Designing a nanobody against a Magnetococcaceae carrier domain

How can one protein surface suit both oil and charge? This site on a carrier domain-containing protein from Magnetococcaceae is mostly helical, with greasy side chains that favor burial beside acidic ones that need water or polar partners. All structures and outcomes here are computed, not measured.

Target: MQQATIAAILAEAITELNRQLPAESRLQSQDSETILVGEGGVLDSLSLITLFVAVEEQLQEQLDLSLSLLDAMADEGNMAHFHTLGRLTQWLVEQA

Starting nanobody: EVQLVESGGGLVQAGGSLRLSCVASGITVRTSLLAWYRQPPGNERDWVATIQRGVLIYADSVKGRFTVSRDNAKNTLYLQMNSLEPEDTATYYCWDFRKKIWGQGTLVTVSS

Predicted starting complex, target first:
Amino acid sequence: MQQATIAAILAEAITELNRQLPAESRLQSQDSETILVGEGGVLDSLSLITLFVAVEEQLQEQLDLSLSLLDAMADEGNMAHFHTLGRLTQWLVEQA
Amino acid sequence: EVQLVESGGGLVQAGGSLRLSCVASGITVRTSLLAWYRQPPGNERDWVATIQRGVLIYADSVKGRFTVSRDNAKNTLYLQMNSLEPEDTATYYCWDFRKKIWGQGTLVTVSS
Repeated sequence: MQQATIAAILAEAITELNRQLPAESRLQSQDSETILVGEGGVLDSLSLITLFVAVEEQLQEQLDLSLSLLDAMADEGNMAHFHTLGRLTQWLVEQA
Repeated sequence: EVQLVESGGGLVQAGGSLRLSCVASGITVRTSLLAWYRQPPGNERDWVATIQRGVLIYADSVKGRFTVSRDNAKNTLYLQMNSLEPEDTATYYCWDFRKKIWGQGTLVTVSS
């Protein structure tokens, strides 16, 4: 099930990111409404880059899916897909 | 083998300018996710700026003063540093986020 695999990849990447962050900078939740990018989000630019690279590595390793998430987010019309964890999960399922 | 080699560091007076270079081999600077970091004396490495293709992202402390650019023909990443302050004193490093490779660093000293 590609959706379950993608959800697990995102969850593990967030868990690893939080381990590297001071407690006050961590993502406090991992549900579909968790904000990753944009207004209301808590991740700084370096944290987002770190998260995206970790996800890219696992997408390639587990699903043979080659993506640059930073490039994809910068493409016109794609920013909204990166707003929340749920939006990004669904968008990634569509790419697989 | 991936290598990143920084150069261009030196002693400069406050208010001055310096341009750092990072020559890459084993990767293509045009498409790589690359960053500049700096390590002030006695401190941990701090992120400065990142470039991926047309995306440029800067730390708040350097916005407006530092500019990242690249020369794809020379496979080289640049950091133009203007309006330097003593707190910019550090060893500056290139980093490749995906290959997880550091350069050896180049020392920048900003005197008051």

Numbering runs sequentially along each chain, not by an antibody scheme. Edits are to the binder, mainly in its CDR loops, and each variant is built on and compared with the best design so far.

1. Problem: What does F97A/R98I do in CDR3? Solution: It ranks far worse. Originally, Phe97 rests against target Leu46 and Ile49, while Arg98 forms a salt bridge with target Glu56 and a hydrogen bond to Ser68. The variant cannot be placed reliably, and either loss could be responsible.

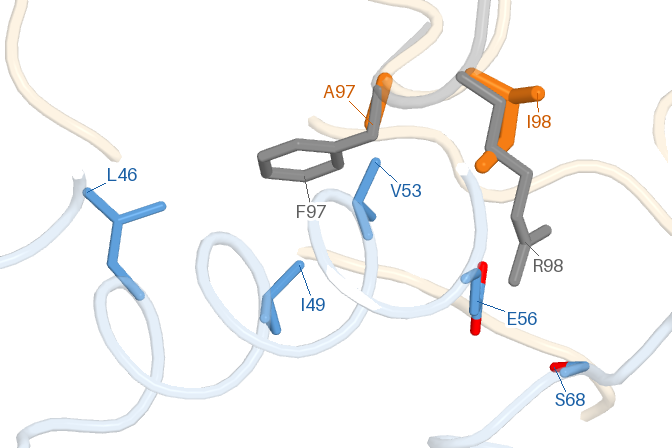
F97A/R98I laid onto the earlier pose near target Leu46, Ile49 and Glu56, with old side chains gray, new ones orange and target residues blue. Dashes in these pictures mark polar contacts in a single prediction; only those that persist from model to model count as bonds in the text.

2. Problem: How does R53N/I57F fare in CDR2? Solution: It is predicted to strengthen binding and is carried forward. Ile57 only grazed target Ser45, Ile49 and Leu70, whereas the larger Phe57 settles against them, a plausible source of the gain. Asn53 touches target Asp71, as arginine did. Binder Leu33 gains contact with Leu70, while binder Val55 loses it.

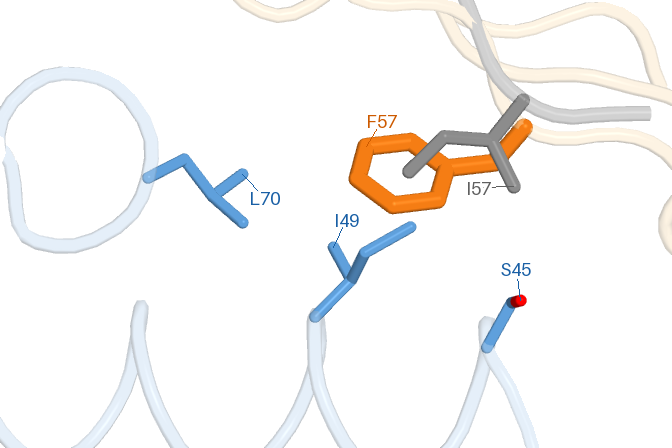
I57F beside target Ser45, Ile49 and Leu70.

3. Problem: What follows from L33G/R98F, in CDR1 and CDR3? Solution: Predicted binding weakens sharply, leaving no dependable pose. Glycine removes the side chain that met target Leu70, and phenylalanine cannot reproduce arginine's bonds to target Glu56 and Ser68. The effects cannot be separated.

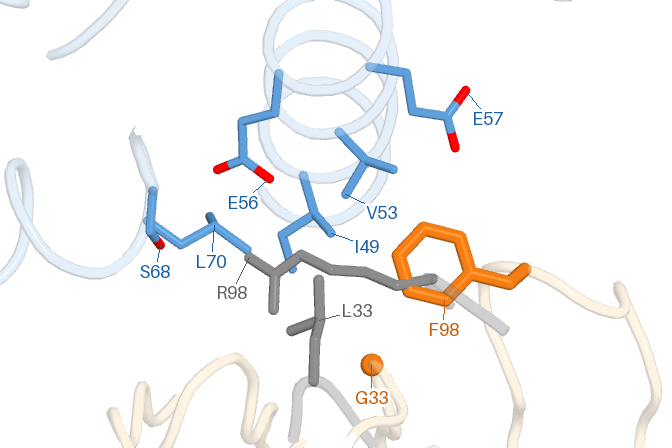
L33G/R98F near target Leu70, Glu56 and Ser68.

4. Problem: What about L33K/N53I/R98E, spanning all three loops? Solution: The variant ranks far worse, and its placement is uncertain. In the earlier pose, it would put a charge beside target Leu70, a greasy group beside Asp71 and an acid beside Glu56. Any of these could be costly.

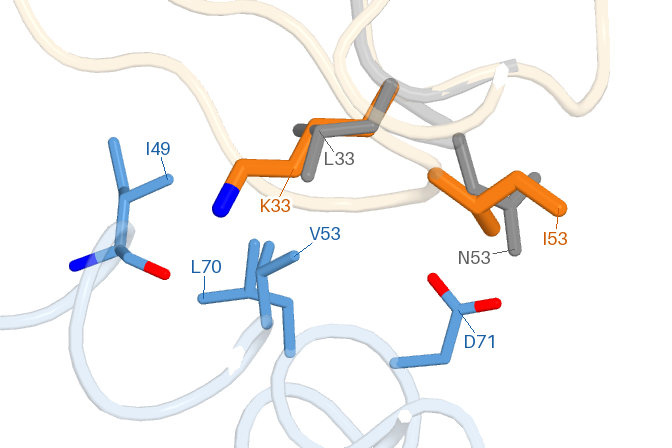
L33K/N53I laid onto the earlier pose near target Leu70 and Asp71.

5. Problem: Does T50R/F97M, in CDR2 and CDR3, help? Solution: It is predicted to weaken binding greatly. Thr50 and Phe97 both lay against target Ile49, and no convincing arrangement remains. A long, charged arginine may fit that greasy spot poorly, and flexible methionine may not replace a flat ring.

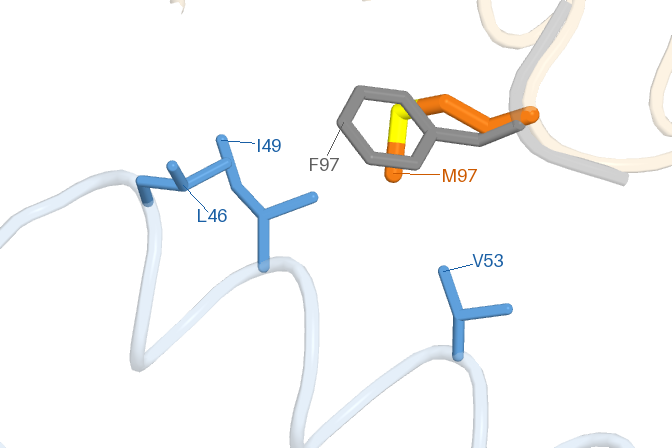
F97M laid onto the earlier pose near target Leu46, Ile49 and Val53.

6. Problem: How does L33I/V55Q, in CDR1 and CDR2, compare? Solution: It ranks far worse, with no trustworthy pose. Leu33 met target Leu70, while Val55 only brushed target Ala74. Isoleucine branches closer to the backbone than leucine and might fit differently, but the polar glutamine could also be responsible.

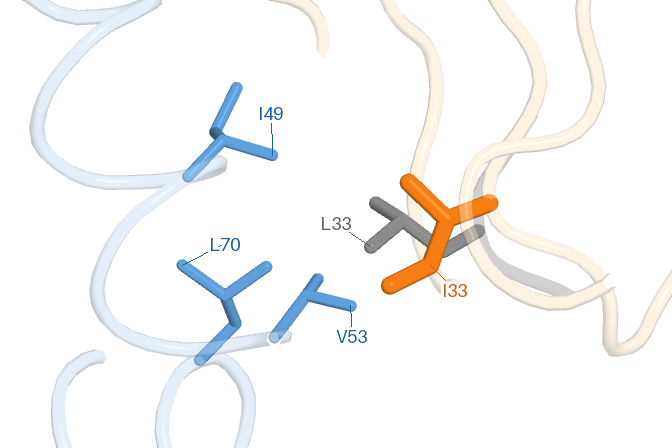
L33I near target Ile49, Val53 and Leu70.

7. Problem: What happens with Q52L/K100Y, in CDR2 and CDR3? Solution: Predicted binding becomes much weaker, and the pose is unresolved. Gln52 touched target Leu70 and hydrogen-bonded to Asp71, while Lys100 paired with target Glu57. Leucine cannot make that hydrogen bond, nor tyrosine that salt bridge, so both acids may lose partners.

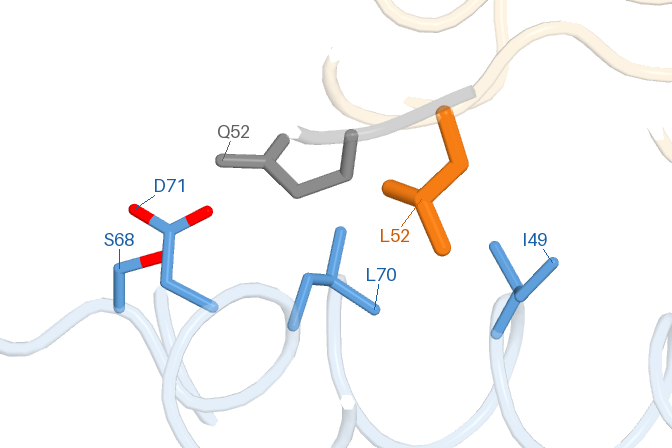
Q52L near target Ser68, Leu70 and Asp71.

8. Problem: Where does T50N/F57W, both in CDR2, land? Solution: It ranks far worse and has no reliable placement. Thr50 and Phe57 shared target Ile49. Asparagine lacks threonine's methyl group and tryptophan needs more room than phenylalanine, so either could disturb this packing.

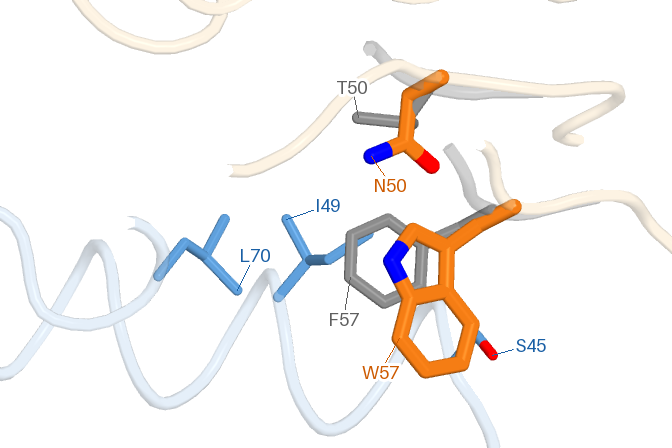
T50N/F57W laid onto the earlier pose near target Ser45, Ile49 and Leu70.

9. Problem: And N53H/F57W, in the same loop? Solution: This pair ranks worse. Trp57 keeps target Ser45 and Ile49 but loses Leu70, and His53 scarcely reaches Asp71, which asparagine contacted. Binder framework residue Trp47 also loses Ser45, and binder Gln52 loses Leu70. The bigger ring may be shifting its neighbors, though histidine could contribute.

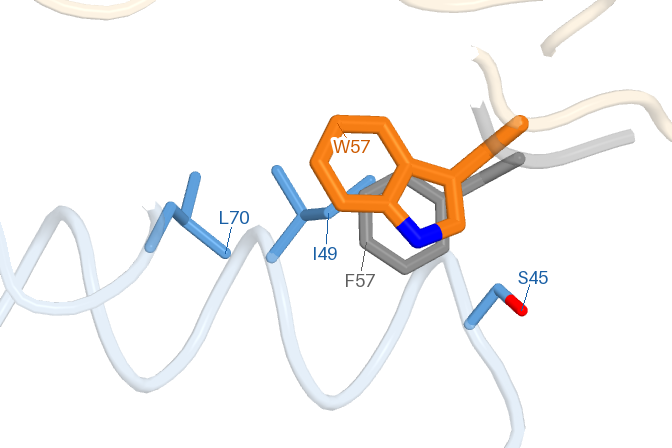
F57W beside target Ser45, Ile49 and Leu70.

10. Problem: What comes of T50V/N53R/K100N, across CDR2 and CDR3? Solution: Binding is predicted to weaken greatly, and the pose is in doubt. Valine removes a hydroxyl beside target Ile49, and asparagine gives up the salt bridge to target Glu57. Arg53 touched target Asp71 in the starting design, so its return seems a less likely cause.

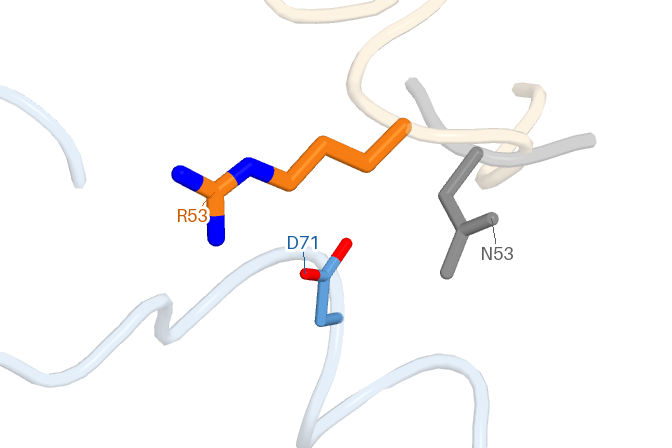
N53R near target Asp71.

11. Problem: How does CDR3 respond to F97L/R98D? Solution: The variant ranks far worse, without a credible pose. Leucine offers target Leu46 and Ile49 less surface than phenylalanine did. Aspartate turns the attraction to target Glu56 into a likely repulsion.

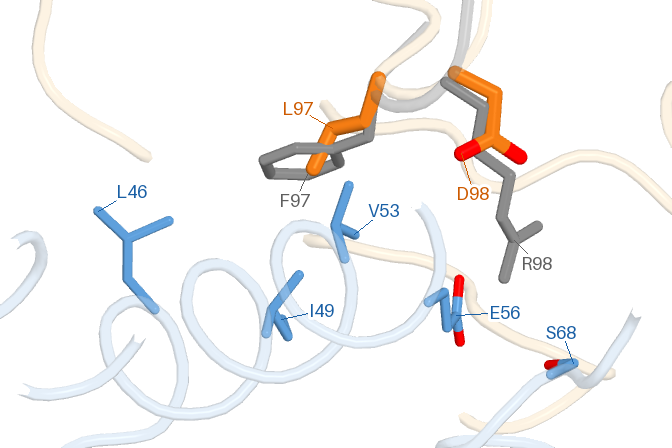
F97L/R98D laid onto the earlier pose near target Leu46, Ile49 and Glu56.

12. Problem: What is the effect of Q52R/R98Y, in CDR2 and CDR3? Solution: It is predicted to strengthen binding greatly and becomes the best design so far. Arg52 keeps glutamine's contacts with target Leu70 and Asp71, and replaces the hydrogen bond to Asp71 with a salt bridge. Tyr98 gives up arginine's bonds to target Glu56 and Ser68 and leans on Val53. Position 98 therefore need not be positive in this setting, though neither edit can be credited alone.

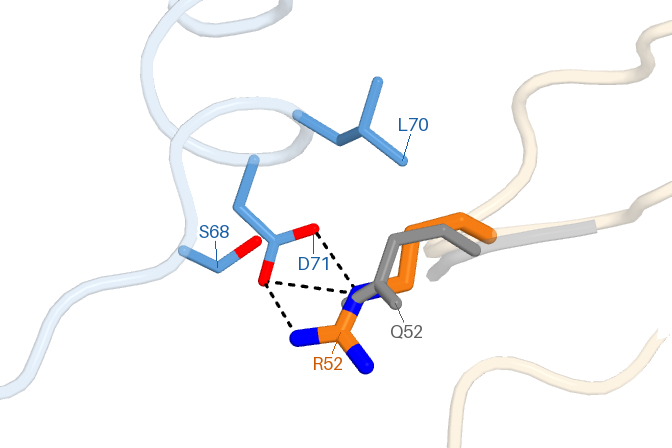
Q52R beside target Ser68, Leu70 and Asp71.

13. Problem: How does R30S/N53S/F57P, in CDR1 and CDR2, perform? Solution: It ranks far worse. Position 30 has no lasting target contact before or after, and position 53 trades a faint touch on target Asp71 for faint ones on Leu70 and Ala74. Pro57 loses phenylalanine's contacts with target Ser45 and Ile49 and may distort the backbone, making it the likeliest cause.

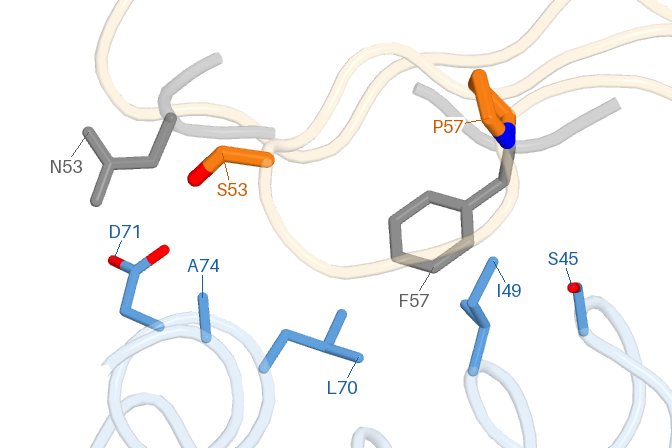
N53S/F57P near target Ser45, Ile49, Leu70, Asp71 and Ala74.

14. Problem: What does F57G/Y98Q bring to CDR2 and CDR3? Solution: Much weaker binding is predicted, with no well-defined pose. The edits remove the ring against target Ser45 and Ile49 and the ring against target Val53. The lost nonpolar surface probably matters.

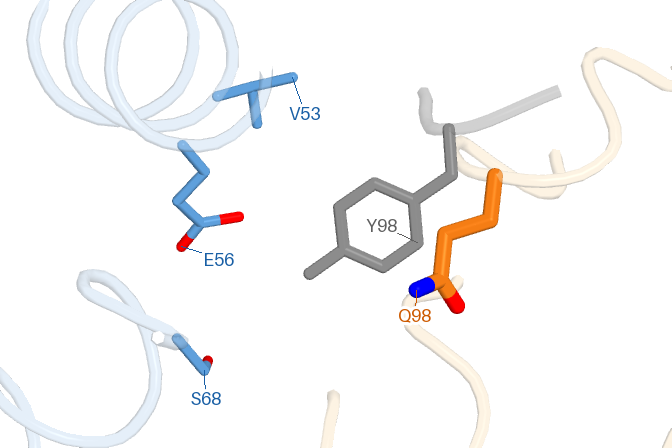
Y98Q near target Val53, Glu56 and Ser68.

15. Problem: What results from R30S/G54K/F57L, in CDR1 and CDR2? Solution: It ranks better and is kept. Gly54 had no persistent contact, but Lys54 lies along target Ala74 and forms a salt bridge with Asp75, which may explain the gain. Leu57 preserves the contacts with target Ser45 and Ile49, and Ser30 stays out of the interface. Elsewhere on the binder, Trp47 gains Ile49, Val55 regains Leu70 and Arg52 hydrogen-bonds to Ser68.

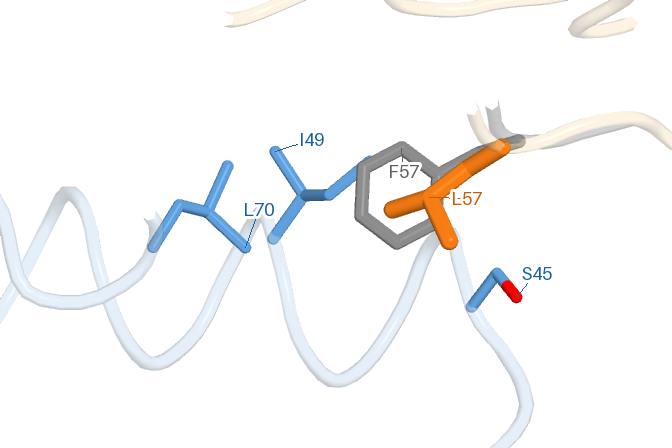
F57L beside target Ser45, Ile49 and Leu70.

16. Problem: What does L33I/V55A do in CDR1 and CDR2? Solution: It ranks far worse and cannot be positioned with confidence. Leu33 and Val55 both pressed against target Leu70, so reshaping one and shortening the other may loosen that fit. As in variant 6, L33I comes with an edit at 55, so its own cost is unknown.

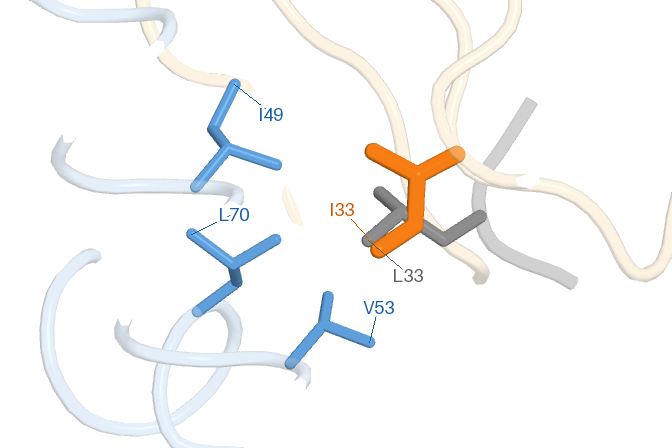
L33I near target Ile49, Val53 and Leu70.

The best design overall is variant 15, carrying R30S/Q52R/R53N/G54K/I57L/R98Y relative to the start. It ranks far better than the starting nanobody, and its interface is predicted with confidence.

Final nanobody: EVQLVESGGGLVQAGGSLRLSCVASGITVSTSLLAWYRQPPGNERDWVATIRNKVLLYADSVKGRFTVSRDNAKNTLYLQMNSLEPEDTATYYCWDFYKKIWGQGTLVTVSS

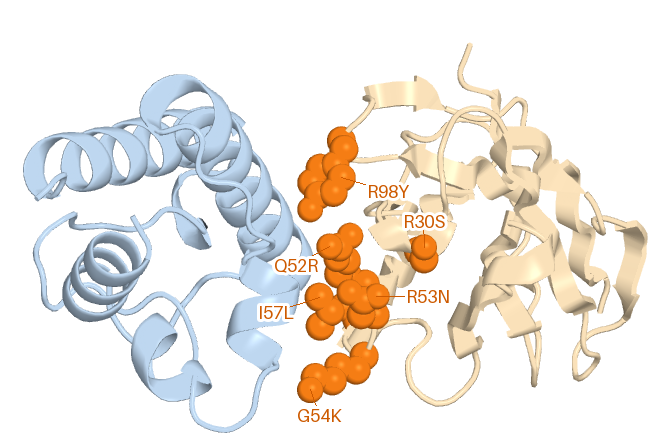
The final complex, with the target pale blue, the binder pale orange and side chains that differ from the start as orange spheres.

What does this target want? The predictions favor close nonpolar packing over its Leu46, Ile49, Val53 and Leu70. Binder Trp47, Thr50, Leu57 and Phe97 gather around Ile49, while Leu33 and Val55 meet Leu70. Position 57 accommodates leucine or phenylalanine. Tyr98 suits the boundary between grease and charge, covering target Val53 and, in the final model, hydrogen-bonding to Glu56.

For the other acids, the predictions favor positive or polar partners: binder Arg52 and Asn53 for target Asp71, Lys54 for Asp75 and Lys100 for Glu57.

They disfavor variants with tryptophan, proline or glycine at binder position 57, an acid at 98, or replacements for Leu33, Thr50, Val55, Phe97 or Lys100. Because every variant combined edits, these cautions apply most firmly to the combinations tried.